# Binding an exposed strand and its hydrophobic neighbors

How do you grip a surface that is polar and oily at once? Our site, on a UspA domain protein from Bacillales, has a strand whose backbone needs hydrogen bonds, beside hydrophobic side chains ringed by charges. A binder must cover the oily part without leaving buried polar groups unpaired.

Here is the target: MFSKVLVAYDGSDLAKKALQMAMKLSQENPDLGVEIVHVYQIPTVAIGEGVYTPSAQAAMNYLENAQKVLAEAEELVAGTIKNFNVTLKEGNIARNLLDHANETGCDFILIGSRGLSGIKEYFLGSVSHNVVQKSNVPVLIVK

And our 63-residue starting minibinder: NEEEEVRRFRRLFYLFFPIVLKDDDDEDPDDYKVEFIESGGILTLILYDEDGNELFILVKKEQ

Predicted complex (target, then binder):
Amino acid sequence: MFSKVLVAYDGSDLAKKALQMAMKLSQENPDLGVEIVHVYQIPTVAIGEGVYTPSAQAAMNYLENAQKVLAEAEELVAGTIKNFNVTLKEGNIARNLLDHANETGCDFILIGSRGLSGIKEYFLGSVSHNVVQKSNVPVLIVK
Amino acid sequence: NEEEEVRRFRRLFYLFFPIVLKDDDDEDPDDYKVEFIESGGILTLILYDEDGNELFILVKKEQ
């Protein structure tokens, strides 16, 4: 049925539940491909009259932290998921998730959310809301 | 057509249902609540446990 799933992972408890769901799916279908994606952001700040990006050292710190988050996901699934890739992206989270899903041929998306309900979808977290609104594939939201 | 699209969507839900049940060796089908919502061009299925907690939510935009 499904051939490839995208799992959004940010290290949160909800993201870990989403990853555990992907692990269970992989046990039921070992040929399932799992695309584990972490998208991190390097914040900009207003200082004086300008908008500034962080220093090179600060940007490296964000990257190093993001690499640790992705390594955690890989460690959690190693030995359970037969076919997986881990990918680190930087920038707009929903856009990167959607673009990666399309580029790799994912046929559904796994994502965690806080307080999410189908009835109350207007109260979704911003990432899950944008993914649901713009996805061409089904989205499974883990609570 | 819309009926066929809804039927496919409900079928997708049943693919995930056994995964939820895998860790529960004593279950009564009447203990689960399933809510289907079709609103604003979005299909939503919600699985609840017997205490009313949402277990998972499947969402698909209608084409």
């Amino acid at each position: 049925m499904f051939s490839k799933v995208l799992v959004a992972y940010d290290g949160s408890d909800l993201a870990k539940k989403a990853l555990q769901m992907a692990m269970k799916l992989s046990q039921e279908n070992p040929d399932l491909g799992v695309e584990i994606v972490h998208v991190y952001q390097i914040p900009t700040v207003a200082i004086g009259e300008g908008v500034y990006t962080p220093s090179a050292q600060a940007a490296m710190n964000y990257l190093e932290n993001a690499q640790k988050v992705l390594a955690e996901a890989e460690e959690l699934v190693a030995g359970t998921i037969k076919n997986f890739n881990v990918t680190l992206k930087e920038g707009n989270i929903a856009r990167n998730l959607l673009d990666h899903a399309n580029e790799t041929g994912c046929d559904f998306i796994l994502i965690g959310s806080r307080g999410l309900s189908g009835i109350k979808e207007y109260f979704l977290g911003s990432v899950s809301h944008n993914v649901v609104q713009k996805s061409n594939v089904p989205v499974l939201i883990v609570k | 057509n819309e009926e066929e699209e809804v039927r496919r969507f409900r079928r997708l839900f049943y693919l995930f249902f056994p995964i939820v049940l895998k860790d529960d060796d004593d279950e009564d089908p009447d203990d689960y609540k399933v809510e289907f919502i079709e609103s604003g061009g979005i299909l939503t299925l919600i699985l609840y446990d017997e205490d009313g907690n949402e277990l998972f939510i499947l969402v698909k935009k209608e084409q």

All structures and binding outcomes here are computational predictions, not measured results.

The binder's first helix lies across the hydrophobic patch, and its third strand pairs with the target's strand. Mutations are always in the binder, and we compare each variant's computed outcome with that of the parent, the best design so far.

## The charged rim and its surroundings

We begin with E54->R, at a loop glutamate that forms a salt bridge with target K143. The variant ranks lower, and we keep the parent. The model cannot place the variant reliably, plausibly because attraction has become repulsion.

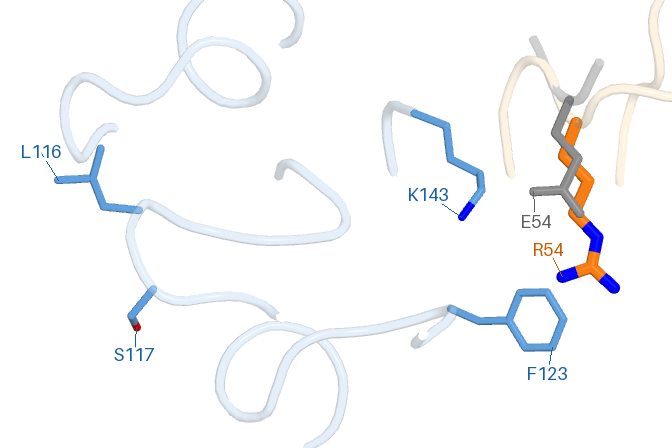
E54->R, old side chain gray and new orange, with target L116, S117, F123 and K143 in blue. Here and below, any dashes link polar atoms that lie close in one sampled model; the description keeps to bonds found in a majority of the models.

Now take L12->Q with D23->P. The helix leucine rests on target F2 and P138, and the loop aspartate pairs with target K24. The predicted effect is strongly negative, and no dependable pose emerges. Lost hydrophobic packing, a lost charge or proline's rigidity could each contribute.

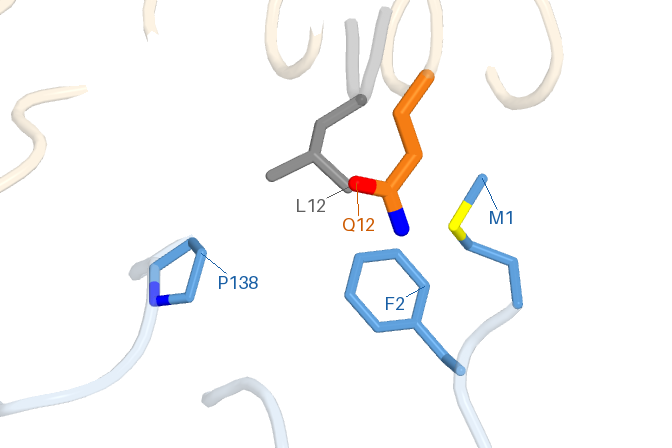
L12->Q overlaid on the parent's pose, near target M1, F2 and P138.

L55->V changes a strand residue that only grazes target K143. This variant ranks higher and becomes the parent. V55 makes a backbone hydrogen bond with that lysine, perhaps because beta-branched valine favors an extended strand.

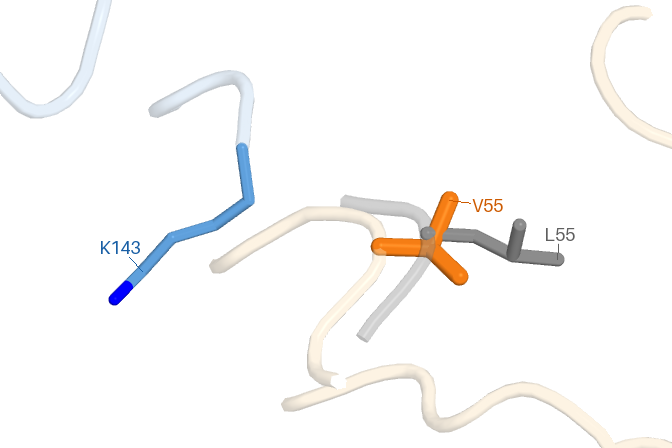
L55->V beside target K143.

## The helix face

Next come R8->E and V20->L, at helix positions with no consistent target contact in this parent. The predicted effect is about neutral, so neither is kept. E8 stays unengaged, while L20 reaches target M21 and makes a backbone hydrogen bond to target K24. Losses elsewhere, including binder D23's salt bridge, may offset this.

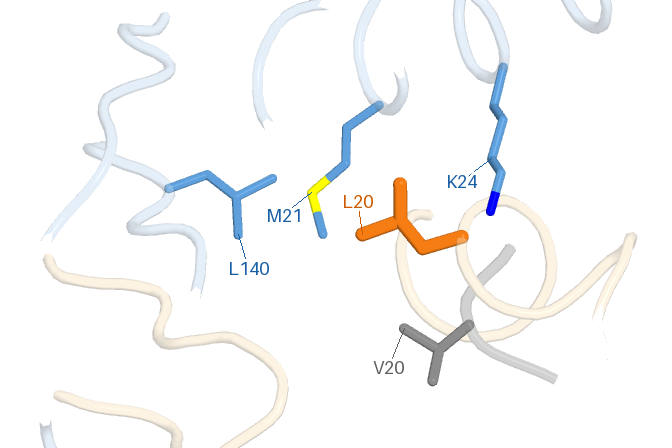
V20->L near target M21, K24 and L140.

What about V20->L alone, lengthening that unengaged valine? The ranking hardly moves, and the parent stays. L20 meets target M21, K24 and L25, but binder I19 shifts from target M21 to E28, and binder L15 leaves target F2. We seem to be trading contacts.

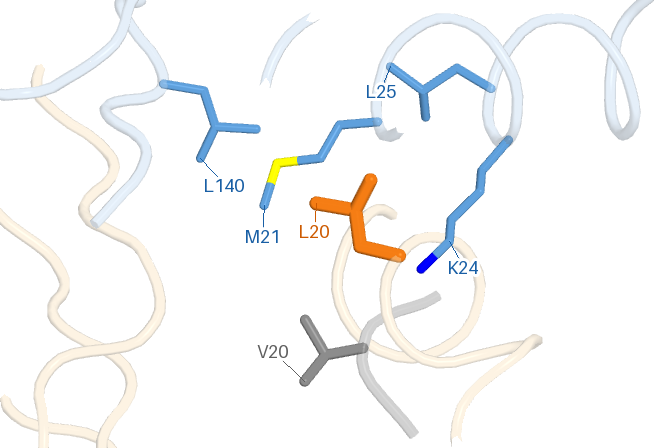
V20->L among target M21, K24, L25 and L140.

Consider L12->K with F16->S. The leucine covers target F2 and P138, and the phenylalanine sits among target F2, L25, F108 and L140. By the model, this variant is far less likely to bind. It has no reliable placement, probably because charged and small polar side chains cover an oily patch poorly, though we cannot apportion the blame.

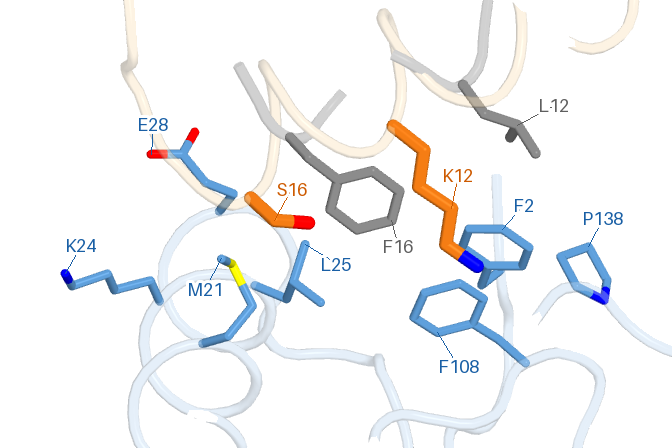
L12->K and F16->S overlaid on the parent's pose, near target F2, L25, F108 and P138.

## The paired strand

V20->L, at the unengaged helix position, now comes with V59->T. That strand valine touches target V132 and pairs its backbone with target V139. The variant ranks lower. T59 retains both contacts and L20 reaches target M21 and K24, while binder D23 loses its salt bridge. Since V20->L alone is neutral, suspicion falls on threonine.

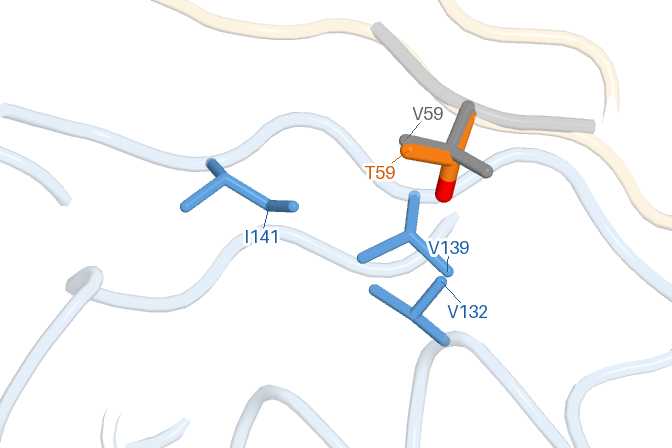
V59->T near target V132, V139 and I141.

Here is V59->T by itself, at the same contact with target V132 and V139. The predicted effect is strongly negative, and the pose becomes uncertain. Threonine swaps a methyl for a hydroxyl, which may be costly to bury in this parent.

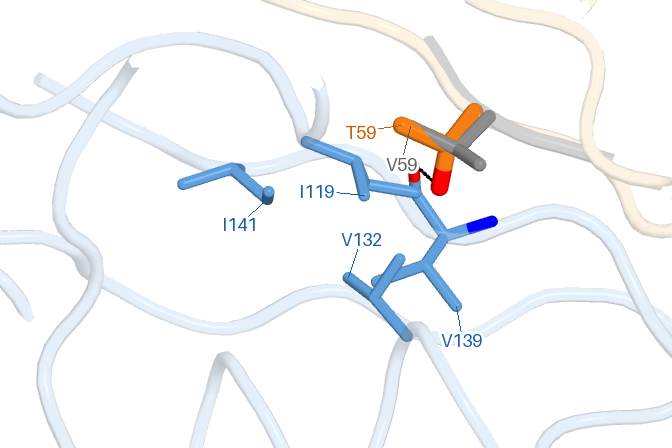
V59->T with target I119, V132, V139 and I141.

Next, V55->L restores leucine where the backbone pairs with target K143, and K61->F replaces a lysine skimming target V132 through N136. The model finds binding less likely. Yet L55 keeps the hydrogen bond, and F61 lies against target V132 and Q133, so the contacts do not explain the drop. Giving up valine's strand preference may contribute.

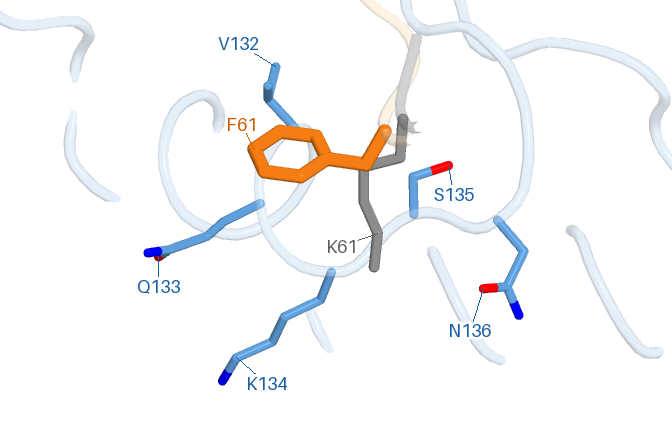
K61->F beside target V132 through N136.

## Where helix and strand share the patch

I19->V shortens a helix residue touching target M21, K24 and L25, and comes with V59->T, opposite target V132 and V139. The variant ranks far lower, with no trustworthy pose. Because V59->T alone does much the same, we learn little about position 19.

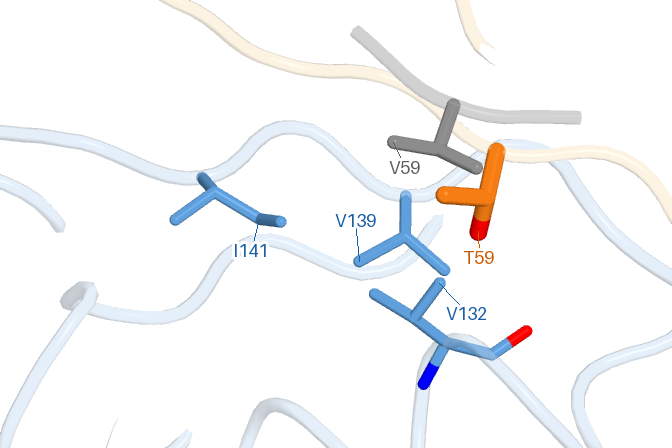
V59->T overlaid on the parent's pose, near target V132, V139 and I141.

Now we try F16->Y, among target F2, L25, F108 and L140, together with K60->R, where the lysine leans on target P138. Predicted binding becomes far less likely, and the model settles on no clear pose. A buried tyrosine hydroxyl is a plausible cause, but neither mutation is tested alone.

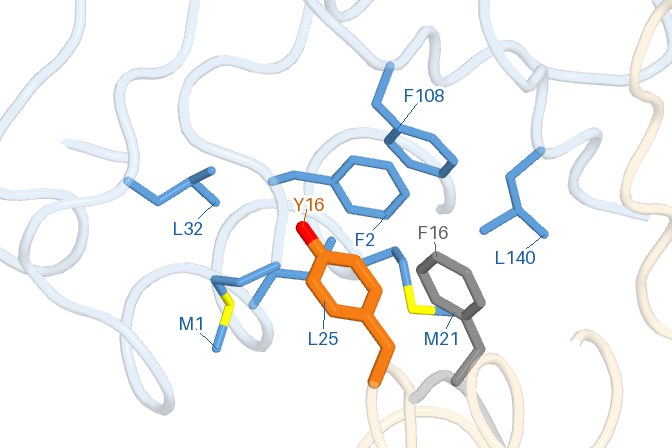
F16->Y overlaid on the parent's pose, among target F2, L25, F108 and L140.

F16->L puts a smaller hydrophobic residue into that same pocket. It ranks about level, and the parent stays. L16 holds target L25 and L140 but gives up target F2 and F108, which suggests that an aromatic ring is dispensable here.

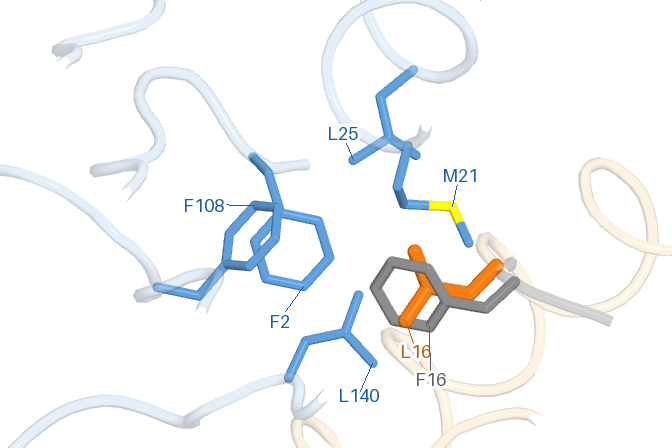
F16->L among target F2, M21, L25, F108 and L140.

On the strand, F56->V replaces a ring lying against target L140. The predicted effect is negative. V56 still reaches that leucine, though binder L15 loses target F2. The smaller side chain probably covers less hydrophobic surface.

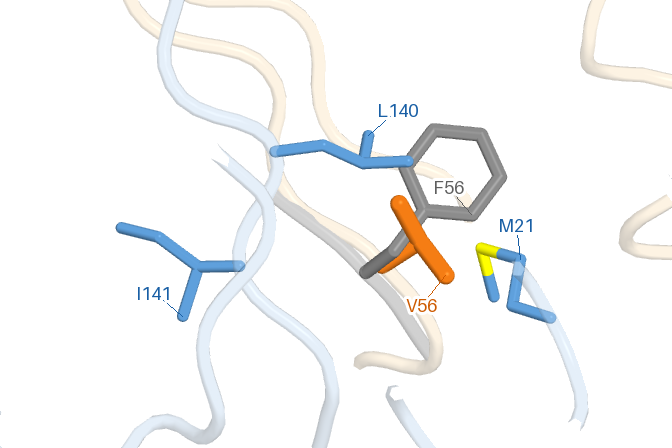
F56->V near target M21, L140 and I141.

What happens when F16->L, in the pocket by target F108, joins V20->L, at the unengaged valine a turn away? The variant ranks higher, and both mutations carry forward. L16 touches target F108, while L20 covers target M21 and L25 and makes a backbone hydrogen bond to target K24. Each is neutral alone, so perhaps shrinking one side chain lets the other settle better.

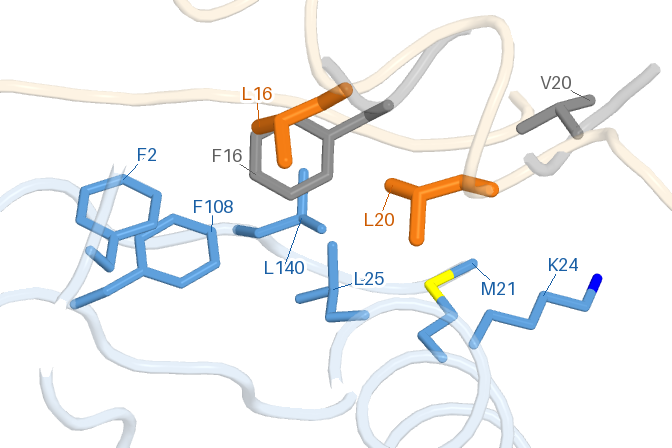
F16->L and V20->L with target F2, M21, K24, L25, F108 and L140.

## Around the target's amino terminus and nearby loop

L15->Y changes a helix residue that just brushes target M1, alongside V59->T at the contact with target V132 and V139. The predicted effect is positive, and this becomes the parent. Y15 lies against target M1 and F2, and T59 keeps valine's contacts. Binder L12, I42 and K60 also gain target M1, Q133 and V137, respectively. The added packing may outweigh threonine's cost, or this parent may accommodate it better, so we cannot credit either mutation alone.

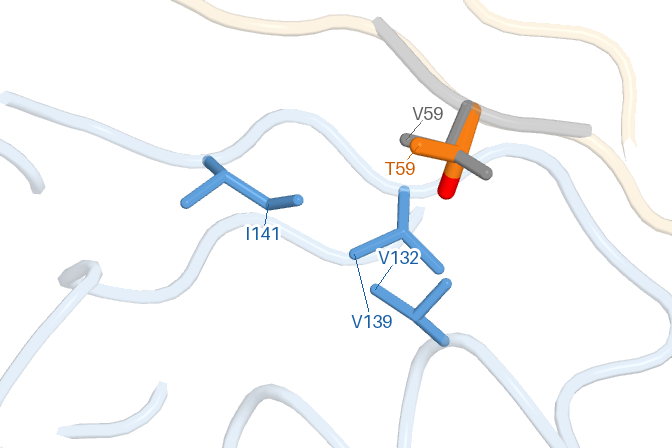
V59->T beside target V132, V139 and I141.

R11->E reverses a helix charge that scarcely reaches target M1, while K60->Q replaces a lysine resting on target V137 and P138. The ranking is essentially unchanged, so we keep the parent. E11 remains peripheral, and Q60 retains only target P138. Neither positive charge appears essential.

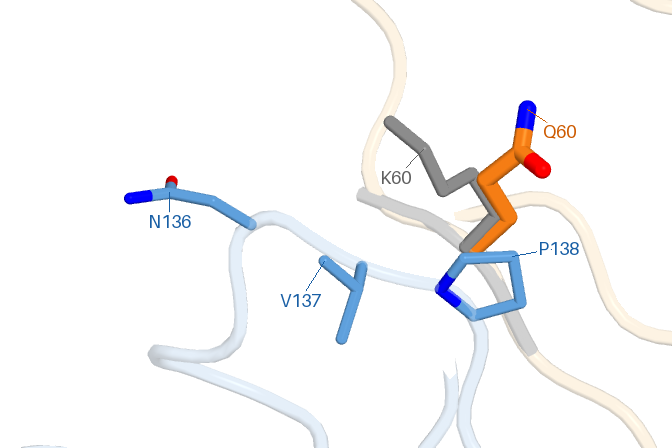
K60->Q near target N136, V137 and P138.

## The whole interface

The best design carries L15->Y, F16->L, V20->L, L55->V and V59->T. It ranks far higher than the start, with a confidently predicted interface.

Its sequence is: NEEEEVRRFRRLFYYLFPILLKDDDDEDPDDYKVEFIESGGILTLILYDEDGNEVFILTKKEQ

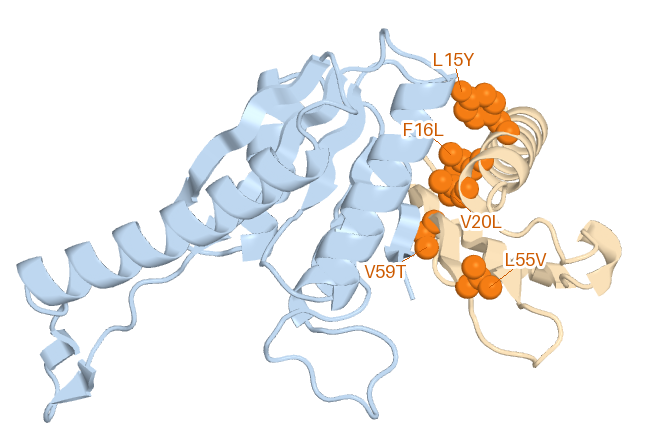
The final complex, target pale blue and binder pale orange, with side chains changed from the start as orange spheres.

So what does this target want? The predictions favor a hydrophobic helix face at binder positions 12, 16, 19 and 20, covering target F2, M21, L25 and F108. Leucines at 16 and 20 help as a pair, and the best design has tyrosine at 15, against target M1 and F2.

They also favor a strand whose positions 55, 57 and 59 pair with the backbone of target K143, I141 and V139. On the binder, that means valine at 55, a large hydrophobic residue at 56, and glutamate at 54 facing target K143.

By the model, the things to avoid are arginine at 54, shrinking 56 to valine and, judging from paired mutations, polar groups at 12 and 16. Threonine at 59 depends on context: it belongs to the best design, but every variant carrying it without Y15 and L16 ranks lower than its parent.